Target, the bacterial single-stranded DNA-binding protein DdrA: MDLGRLQEPFSAEDIEWRVGVMNADRTSGTALPYVTNRAIQDRLDGVTGPQNWRNEFEKWNDKGVKCGISIRFDGEWVTKYDGADEPNIEPTKGGFSDAMKRAAVQWGIGRYLYSMPIVWVPLEQGRIAKETLDDLYKRYRAYVKKRFGSS

Starting binder, a 93-residue minibinder: QGFIVEDPGPPYSSPVRRILRKFFESLRKGTKEALEEFKKYSEEALKKASDDDVEIALNYARQYVELLKEEIPYPKEYAEFIKAMEEKFKDRL

Folding the sequences together gives this model.
């Protein structure tokens, strides 16, 4: 088991894009990359084996979800959590999905995304248009190539 | 005041998210008092944070100050604080 493989980049198909901050008239804003939960689960399966990892979720009052990801290696289970110190963990649509993504970062999964330069893009009523999305994927591939070499 | 925050960044650890929330809260308030409160909170939080969380928080805060500098109060002061934190923690970055 080579846990260093958890930190490897993902193909562009495993990246989804969401708006972070936008101007008041919703015609431009930041586009932020996320790894899909399917891609995270596939990565864990491939690196650890499906029997050597698990997760658990706890509701955190009405504000969010806590996720722990446990990996077994050297005969021992080690668990890493997204922080659970604050009761105001952001309540979002798909809070289980977001909680898992955050816990995965504790294991290094998708951590390189946080070093990618923030991209300010045109928006159509607060949404990322198709041609902008195609440009974001091109920027992502270039970033991965620069950071990790020819992948 | 001229921006909407849907999500300050993609999947964050809780320390990074708390720092960025405090950052955007201070921008929304727009006062020198809010700026000083953000600085005090963030310096203490960064001391306790992991090396990776320090890097992420400062990287996002720096970029957002640059992107929003014409829309926020005290942009030079925010930039100077972030640069000071990058210098203070440079051995961890």
């Amino acid at each position: 088991m080579d846990l260093g493989r958890l930190q490897e980049p993902f193909s562009a198909e495993d990246i989804e894009w969401r708006v972070g901050v936008m101007n008041a008239d919703r015609t431009s804003g930041t586009a932020l990359p996320y790894v899909t939960n399917r891609a995270i689960q596939d990565r864990l399966d491939g690196v650890t084996g499906p029997q050597n990892w698990r997760n658990e979720f706890e509701k955190w009052n009405d504000k969010g979800v806590k996720c722990g990801i446990s990996i077994r290696f050297d005969g021992e289970w080690v668990t890493k959590y997204d922080g659970a110190d604050e009761p105001n963990i952001e309540p979002t649509k798909g809070g289980f999905s977001d909680a898992m993504k955050r816990a995965a970062v504790q294991w290094g999964i998708g951590r390189y995304l946080y070093s990618m330069p923030i991209v300010w893009v045109p928006l159509e009523q607060g949404r990322i248009a198709k041609e902008t999305l195609d440009d974001l994927y091109k920027r992502y591939r270039a970033y991965v190539k620069k950071r990790f070499g020819s992948s | 005041q001229g921006f909407i925050v849907e999500d300050p960044g993609p999947p964050y650890s809780s320390p990074v998210r708390r720092i960025l929330r405090k950052f955007f809260e201070s921008l929304r308030k727009g006062t020198k008092e809010a700026l000083e409160e953000f600085k005090k909170y963030s310096e203490e939080a960064l001391k306790k944070a992991s090396d990776d969380d320090v890097e992420i928080a400062l990287n996002y805060a720096r970029q957002y100050v640059e992107l929003l500098k014409e829309e926020i109060p005290y942009p030079k002061e925010y930039a100077e604080f972030i640069k000071a934190m990058e210098e203070k923690f440079k051995d961890r970055l």

The site on DdrA spans strand residues V19 to V21, T30 to V35 and W120, a helical face carrying K101, R102, R111 and Y114, and loops that include M22, E86 and I118. The binder meets it with an N-terminal loop and helices 1 and 3. All structures and binding effects here come from computation, not experiment. Swaps are always in the binder, and the residues it touches are the target's unless stated otherwise. Each variant is compared with the working design, the best one so far.

Variant 1 combines V5G and D52A. Loop residue V5 rests on V21, and D52 in helix 3 forms a salt bridge with R111. The modelled interaction gets weaker. Both smaller residues only graze their partners, and binder positions 6 and 7 lose their backbone hydrogen bonds to G20. Glycine may loosen the loop while alanine removes a charge pair, but their effects cannot be separated.

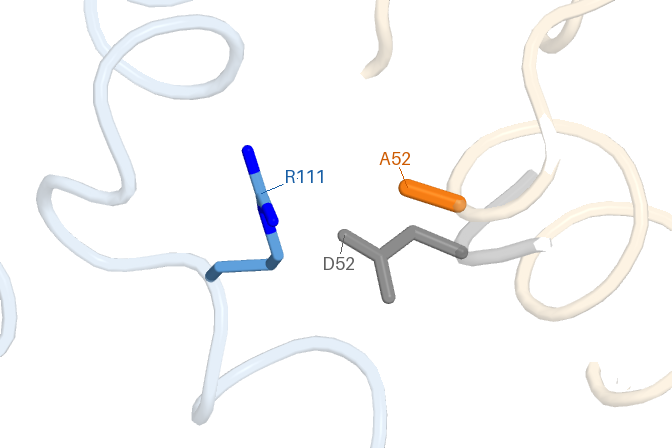
D52A beside target R111, with the old side chain gray, the new one orange and the target blue. Only one of the repeated predictions is pictured each time, with dashes for its possible hydrogen bonds; some don't hold up in repeat predictions, and the text doesn't count them.

Variant 2 is R18Q, replacing a helix 1 arginine that forms a salt bridge with E86. Computed binding stays about level, and the swap is not kept. Q18 hydrogen-bonds to D85 instead, which may make up for the lost bridge.

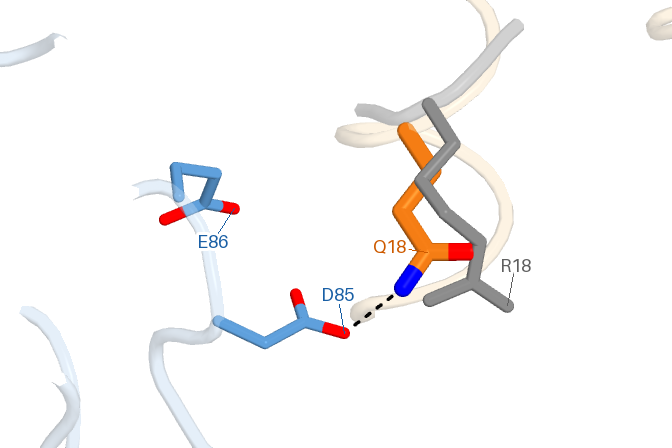
R18Q with target D85 and E86.

Variant 3 makes L67F in helix 3, where leucine lies against I118 and W120. The modelled interaction hardly changes, so leucine stays. Phenylalanine reaches the same two residues, while binder Y64 loses contact with T30. The extra bulk seems tolerated but brings no net gain.

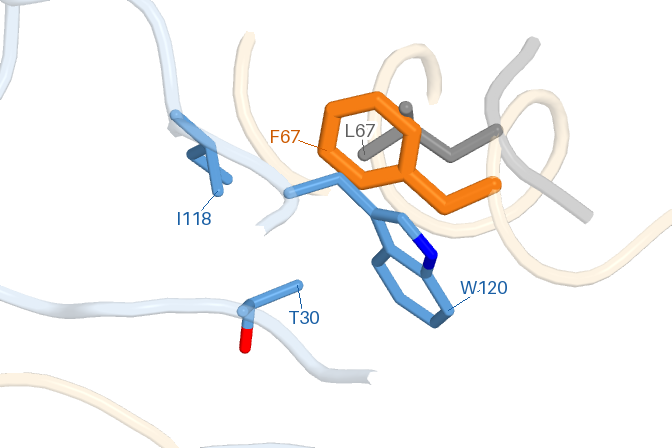
L67F with target T30, I118 and W120.

Variant 4 pairs E6R with Y64F. Loop residue E6 lies on M22 and bonds to G20 backbone to backbone; Y64 in helix 3 touches V21 and I118 and hydrogen-bonds to T30. Computed binding goes down. R6 retains the G20 bond and adds one to the G126 backbone, but leaves M22 and approaches the like-charged R26. F64 lacks the hydroxyl for T30. Either swap could be responsible.

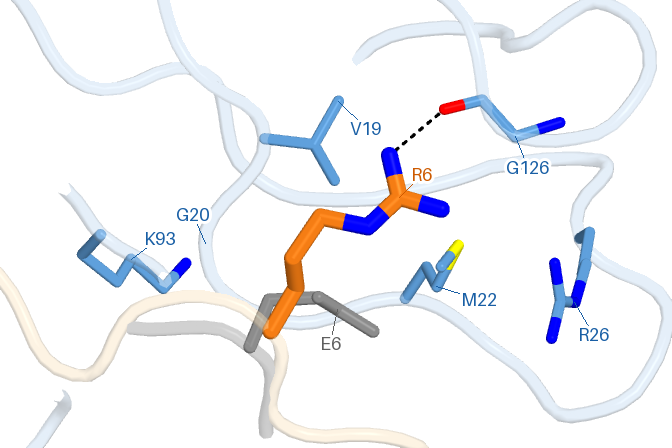
E6R with target G20, M22, R26 and G126.

Variant 5 brings together E6K, at that same position on M22, and E70D, in a loop with no lasting target contact. The modelled interaction gets stronger, and both swaps enter the working design. K6 holds the G20 bond and lies across V19 as well as M22, while D70 stays clear of the target. Lysine's long aliphatic stem is the likelier cause, though it is not tested alone.

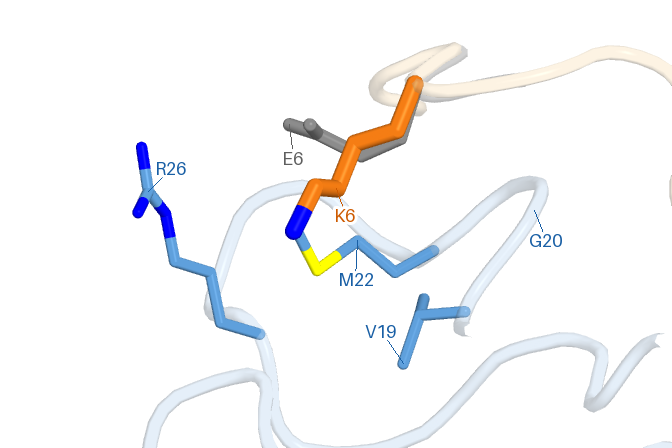
E6K with target V19, G20, M22 and R26.

Variant 6 carries G2N and Y12M, both in the N-terminal loop. G2 makes a backbone hydrogen bond with A24, and Y12 sits against Y114. Computed binding goes up, and the pair is carried forward. N2 only brushes A24, M12 stays on Y114, and binder F3 now reaches W120, although K6 slips off V19. Flexible methionine may let the loop settle differently, but the mixed contact changes give no clear explanation.

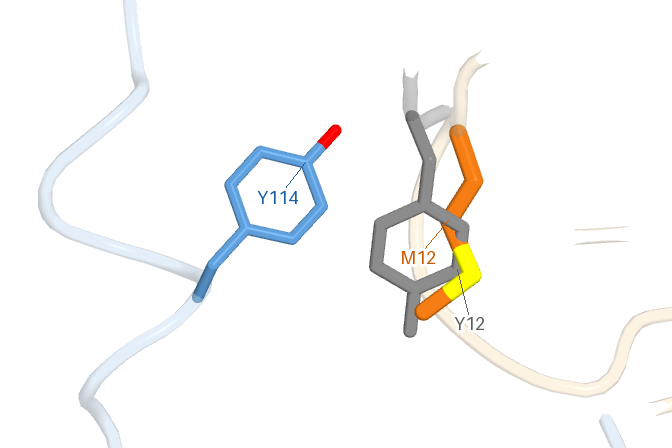
Y12M beside target Y114.

Variant 7 introduces P8L and F24Y. Loop residue P8 lightly touches V21 and L32, and F24 in helix 1 rests on V21. The result is a weaker modelled interaction. L8 finds no stable partner, Y24 remains on V21, and binder F3 leaves W120. Proline may have helped shape the loop, or the added hydroxyl may suit its nonpolar surroundings poorly.

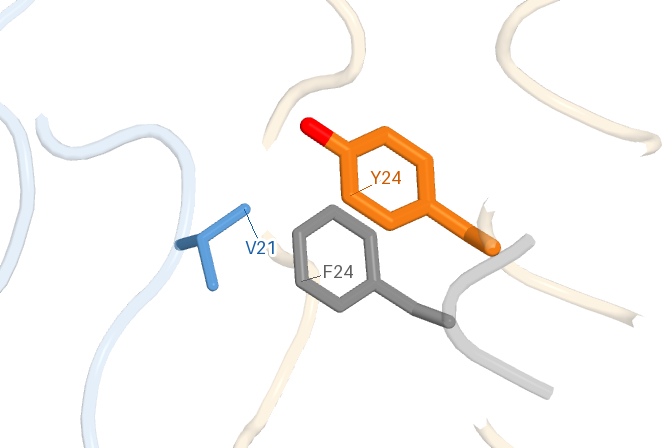
F24Y beside target V21.

Variant 8 joins K6N to L68M. K6 lies along G20 and M22, and L68 in helix 3 leans on W120. Computed binding falls sharply. The complex cannot be modelled with confidence, so no new contacts can be trusted and the cause remains open.

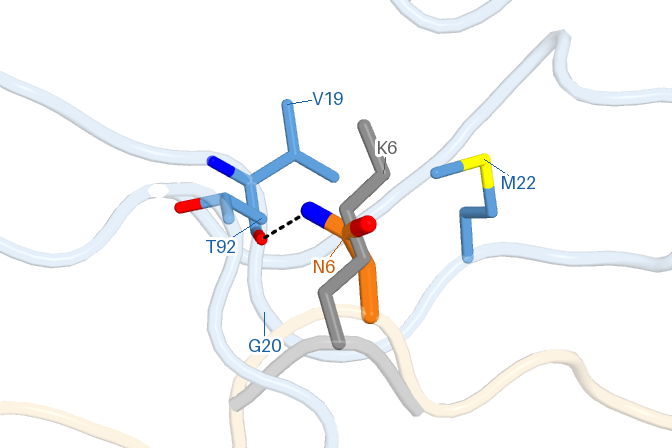
K6N with target V19, G20 and M22.

Variant 9 changes the start of the loop with N2F and I4T. N2 skims A24, whereas I4 nestles among M22, A24 and R26 and bonds to the M22 backbone. The modelled interaction becomes much weaker. F2 restores the backbone bond to A24 and T4 retains the one to M22, but the side-chain packing at position 4 is gone, as is the contact of binder F3 with W120. Threonine is probably too small and polar to stand in for isoleucine, though N2F may contribute.

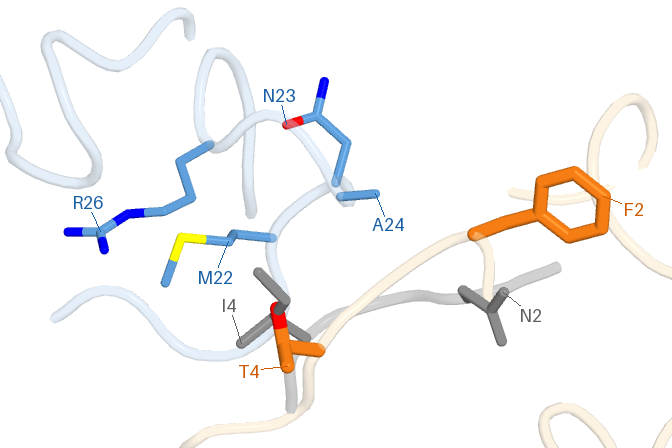
I4T and N2F with target M22, N23, A24 and R26.

Variant 10 is P11M alone. This loop proline touches Y34, K101 and R102, and its backbone hydrogen-bonds to Y114. Computed binding rises, and M11 joins the working design. Methionine keeps Y34, K101 and the Y114 bond while trading R102 for V35. Neighbouring binder P10 gains packing on L32 and Y34 and a backbone bond to Y114. The longer nonpolar side chain appears to reach further into the site and seat the adjacent loop more closely.

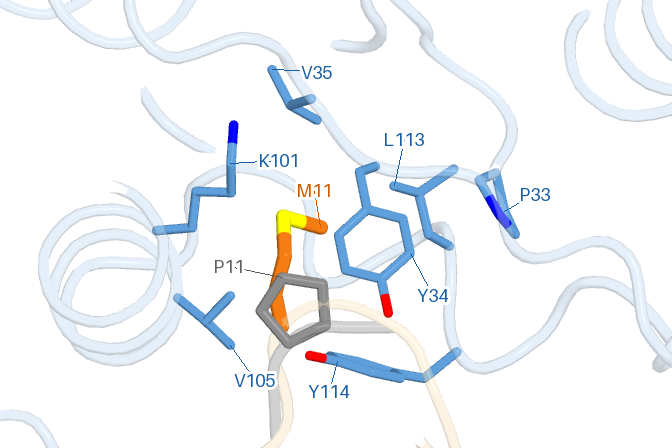
P11M with target Y34, V35, K101 and Y114.

Variant 11 combines S13Q with Y60Q. Loop residue S13 has marginal contact with D82 and Q106, while Y60 in helix 3 lies against Y114 and I118. A large drop in computed binding follows. Q13 has no steady partner; Q60 still touches I118 but swaps packing on Y114 for a bond to its backbone. The binder shifts, with its F3, V5 and P10 leaving W120, V21 and L32, respectively. Loss of the aromatic ring plausibly unseats it, although S13Q is not ruled out.

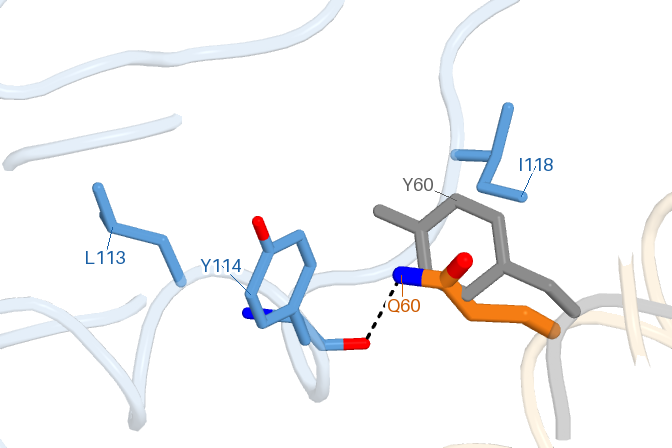
Y60Q with target L113, Y114 and I118.

Variant 12 pairs S13R, at the same lightly engaged serine, with Q63Y. Q63 in helix 3 touches I118 and hydrogen-bonds to its backbone. Here the modelled interaction is far weaker. R13 reaches V105 and Y114 but comes close to the positive R111. Y63 touches I118 without the hydrogen bond, and binder N59 loses its bond to the Y114 backbone. Both repulsion and lost polar contacts could matter.

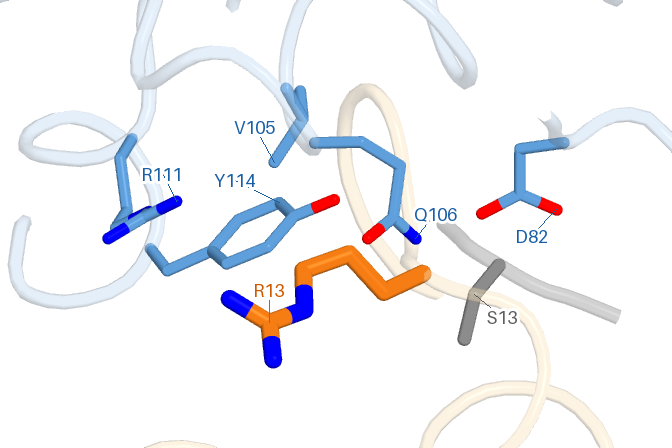
S13R with target V105, R111 and Y114.

Variant 13 makes P10D and L67R. P10 now lies on L32, P33, Y34 and Y114, and L67 touches I118. Computed binding goes down steeply. D10 forms a salt bridge with the target's R18 and a backbone bond to R102, but of the proline's partners it retains only L32. R67 moves onto W120, and binder F3 and V5 lose W120 and V21. The new salt bridge apparently cannot repay the nonpolar packing these two charges disturb.

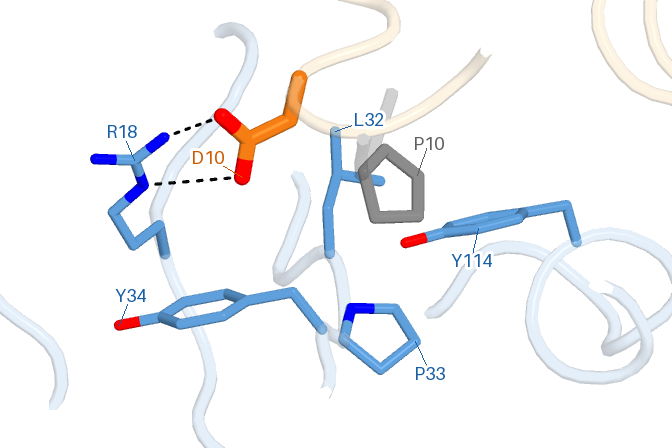
P10D with target R18, L32, P33, Y34 and Y114.

Variant 14 is Q63F alone, replacing the glutamine bonded to the I118 backbone. The modelled interaction weakens greatly. F63 touches I118 but cannot form that hydrogen bond, and binder N59 again loses its bond to Y114, while Y64 leaves I118. Together with Q63Y, this suggests that the exposed target backbone needs a polar partner that an aromatic ring does not supply.

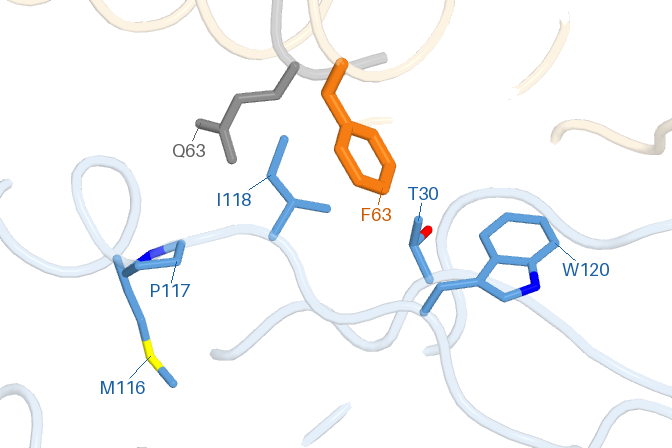
Q63F with target M116, P117, I118 and W120.

Variant 15 carries I4V and P10E. I4 packs among M22, A24 and R26, and P10 covers L32 to Y34 and Y114. Computed binding is much lower. V4 reaches only M22, while E10 gives up the proline's packing for a salt bridge with R102. Both losses echo earlier swaps at these positions, suggesting that nonpolar coverage matters, though neither is isolated.

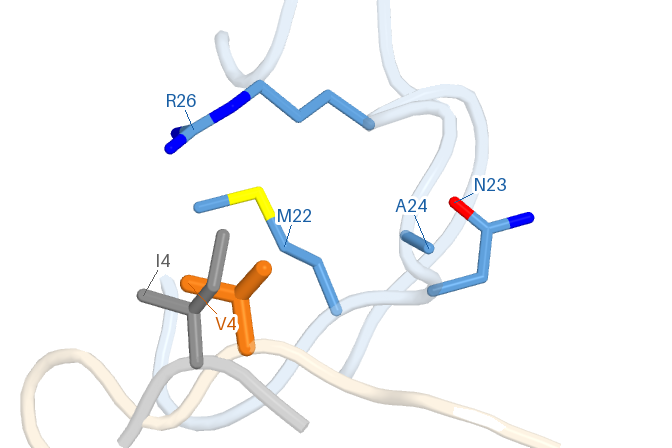
I4V with target M22, A24 and R26.

Variant 16 combines K6S and M12E. K6 rests on M22; M12 lies against Y114 and bonds through its backbone to R102. The modelled interaction gets far weaker. S6 retains the G20 backbone bond but not the M22 packing, and E12 leaves Y114 to sit near the like-charged D98. Binder P10 also comes off L32 and Y34. Lost packing and repulsion probably both contribute.

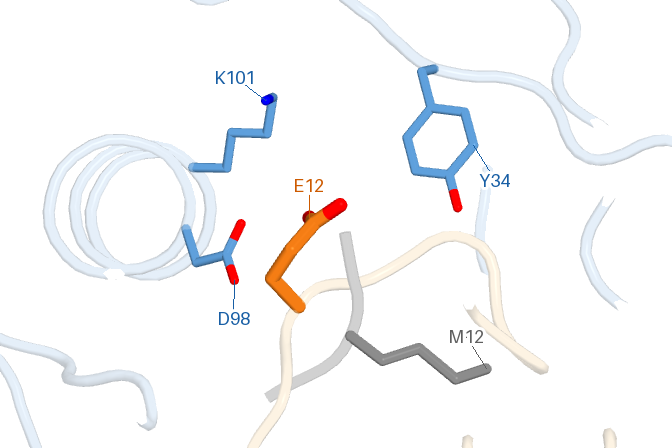
M12E with target Y34, D98 and K101, the old binder overlaid on the new pose.

The best design overall is variant 10, carrying G2N, E6K, P11M, Y12M and E70D. Its computed binding is far stronger than the starting binder's, and its interface is predicted with confidence.

Final sequence: QNFIVKDPGPMMSSPVRRILRKFFESLRKGTKEALEEFKKYSEEALKKASDDDVEIALNYARQYVELLKDEIPYPKEYAEFIKAMEEKFKDRL

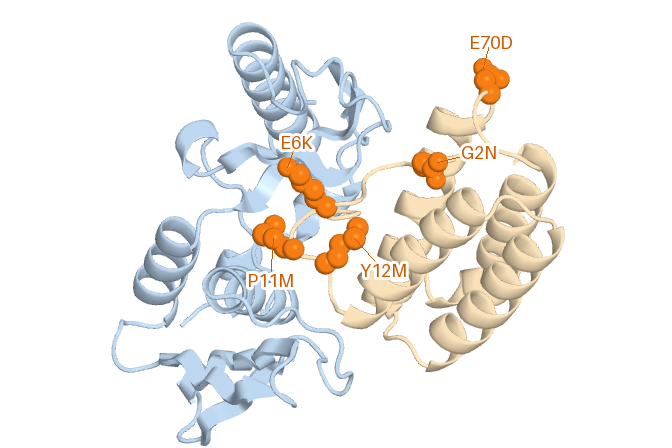
The final complex, with the target pale blue, the binder pale orange and the changed side chains as orange spheres.

The predictions favor a binder whose N-terminal loop pairs backbone to backbone with target G20 and M22, supported by nonpolar packing. That means isoleucine at binder position 4, valine at 5, and a long side chain lying on M22 at 6, where lysine fares best. Further along, they favor proline at 10 over target L32 to Y34, methionine at 11 reaching V35, and an uncharged residue such as methionine at 12 against Y114.

In helix 3, the favored pattern is aromatic Y60 and Y64 around target I118, nonpolar residues at 67 and 68 toward I118 and W120, and D52 facing R111. Binder N59 and Q63 supply amides for the target backbone. Positions 18 and 67 tolerate glutamine and phenylalanine, respectively, without predicted gain.

The predictions argue against aromatics at 63, smaller residues at 4 or 5, short ones at 6, acids at 10 or 12, and arginine near target R26 or R111. Of these, only Q63F is tested alone, so the other cautions rest on paired swaps.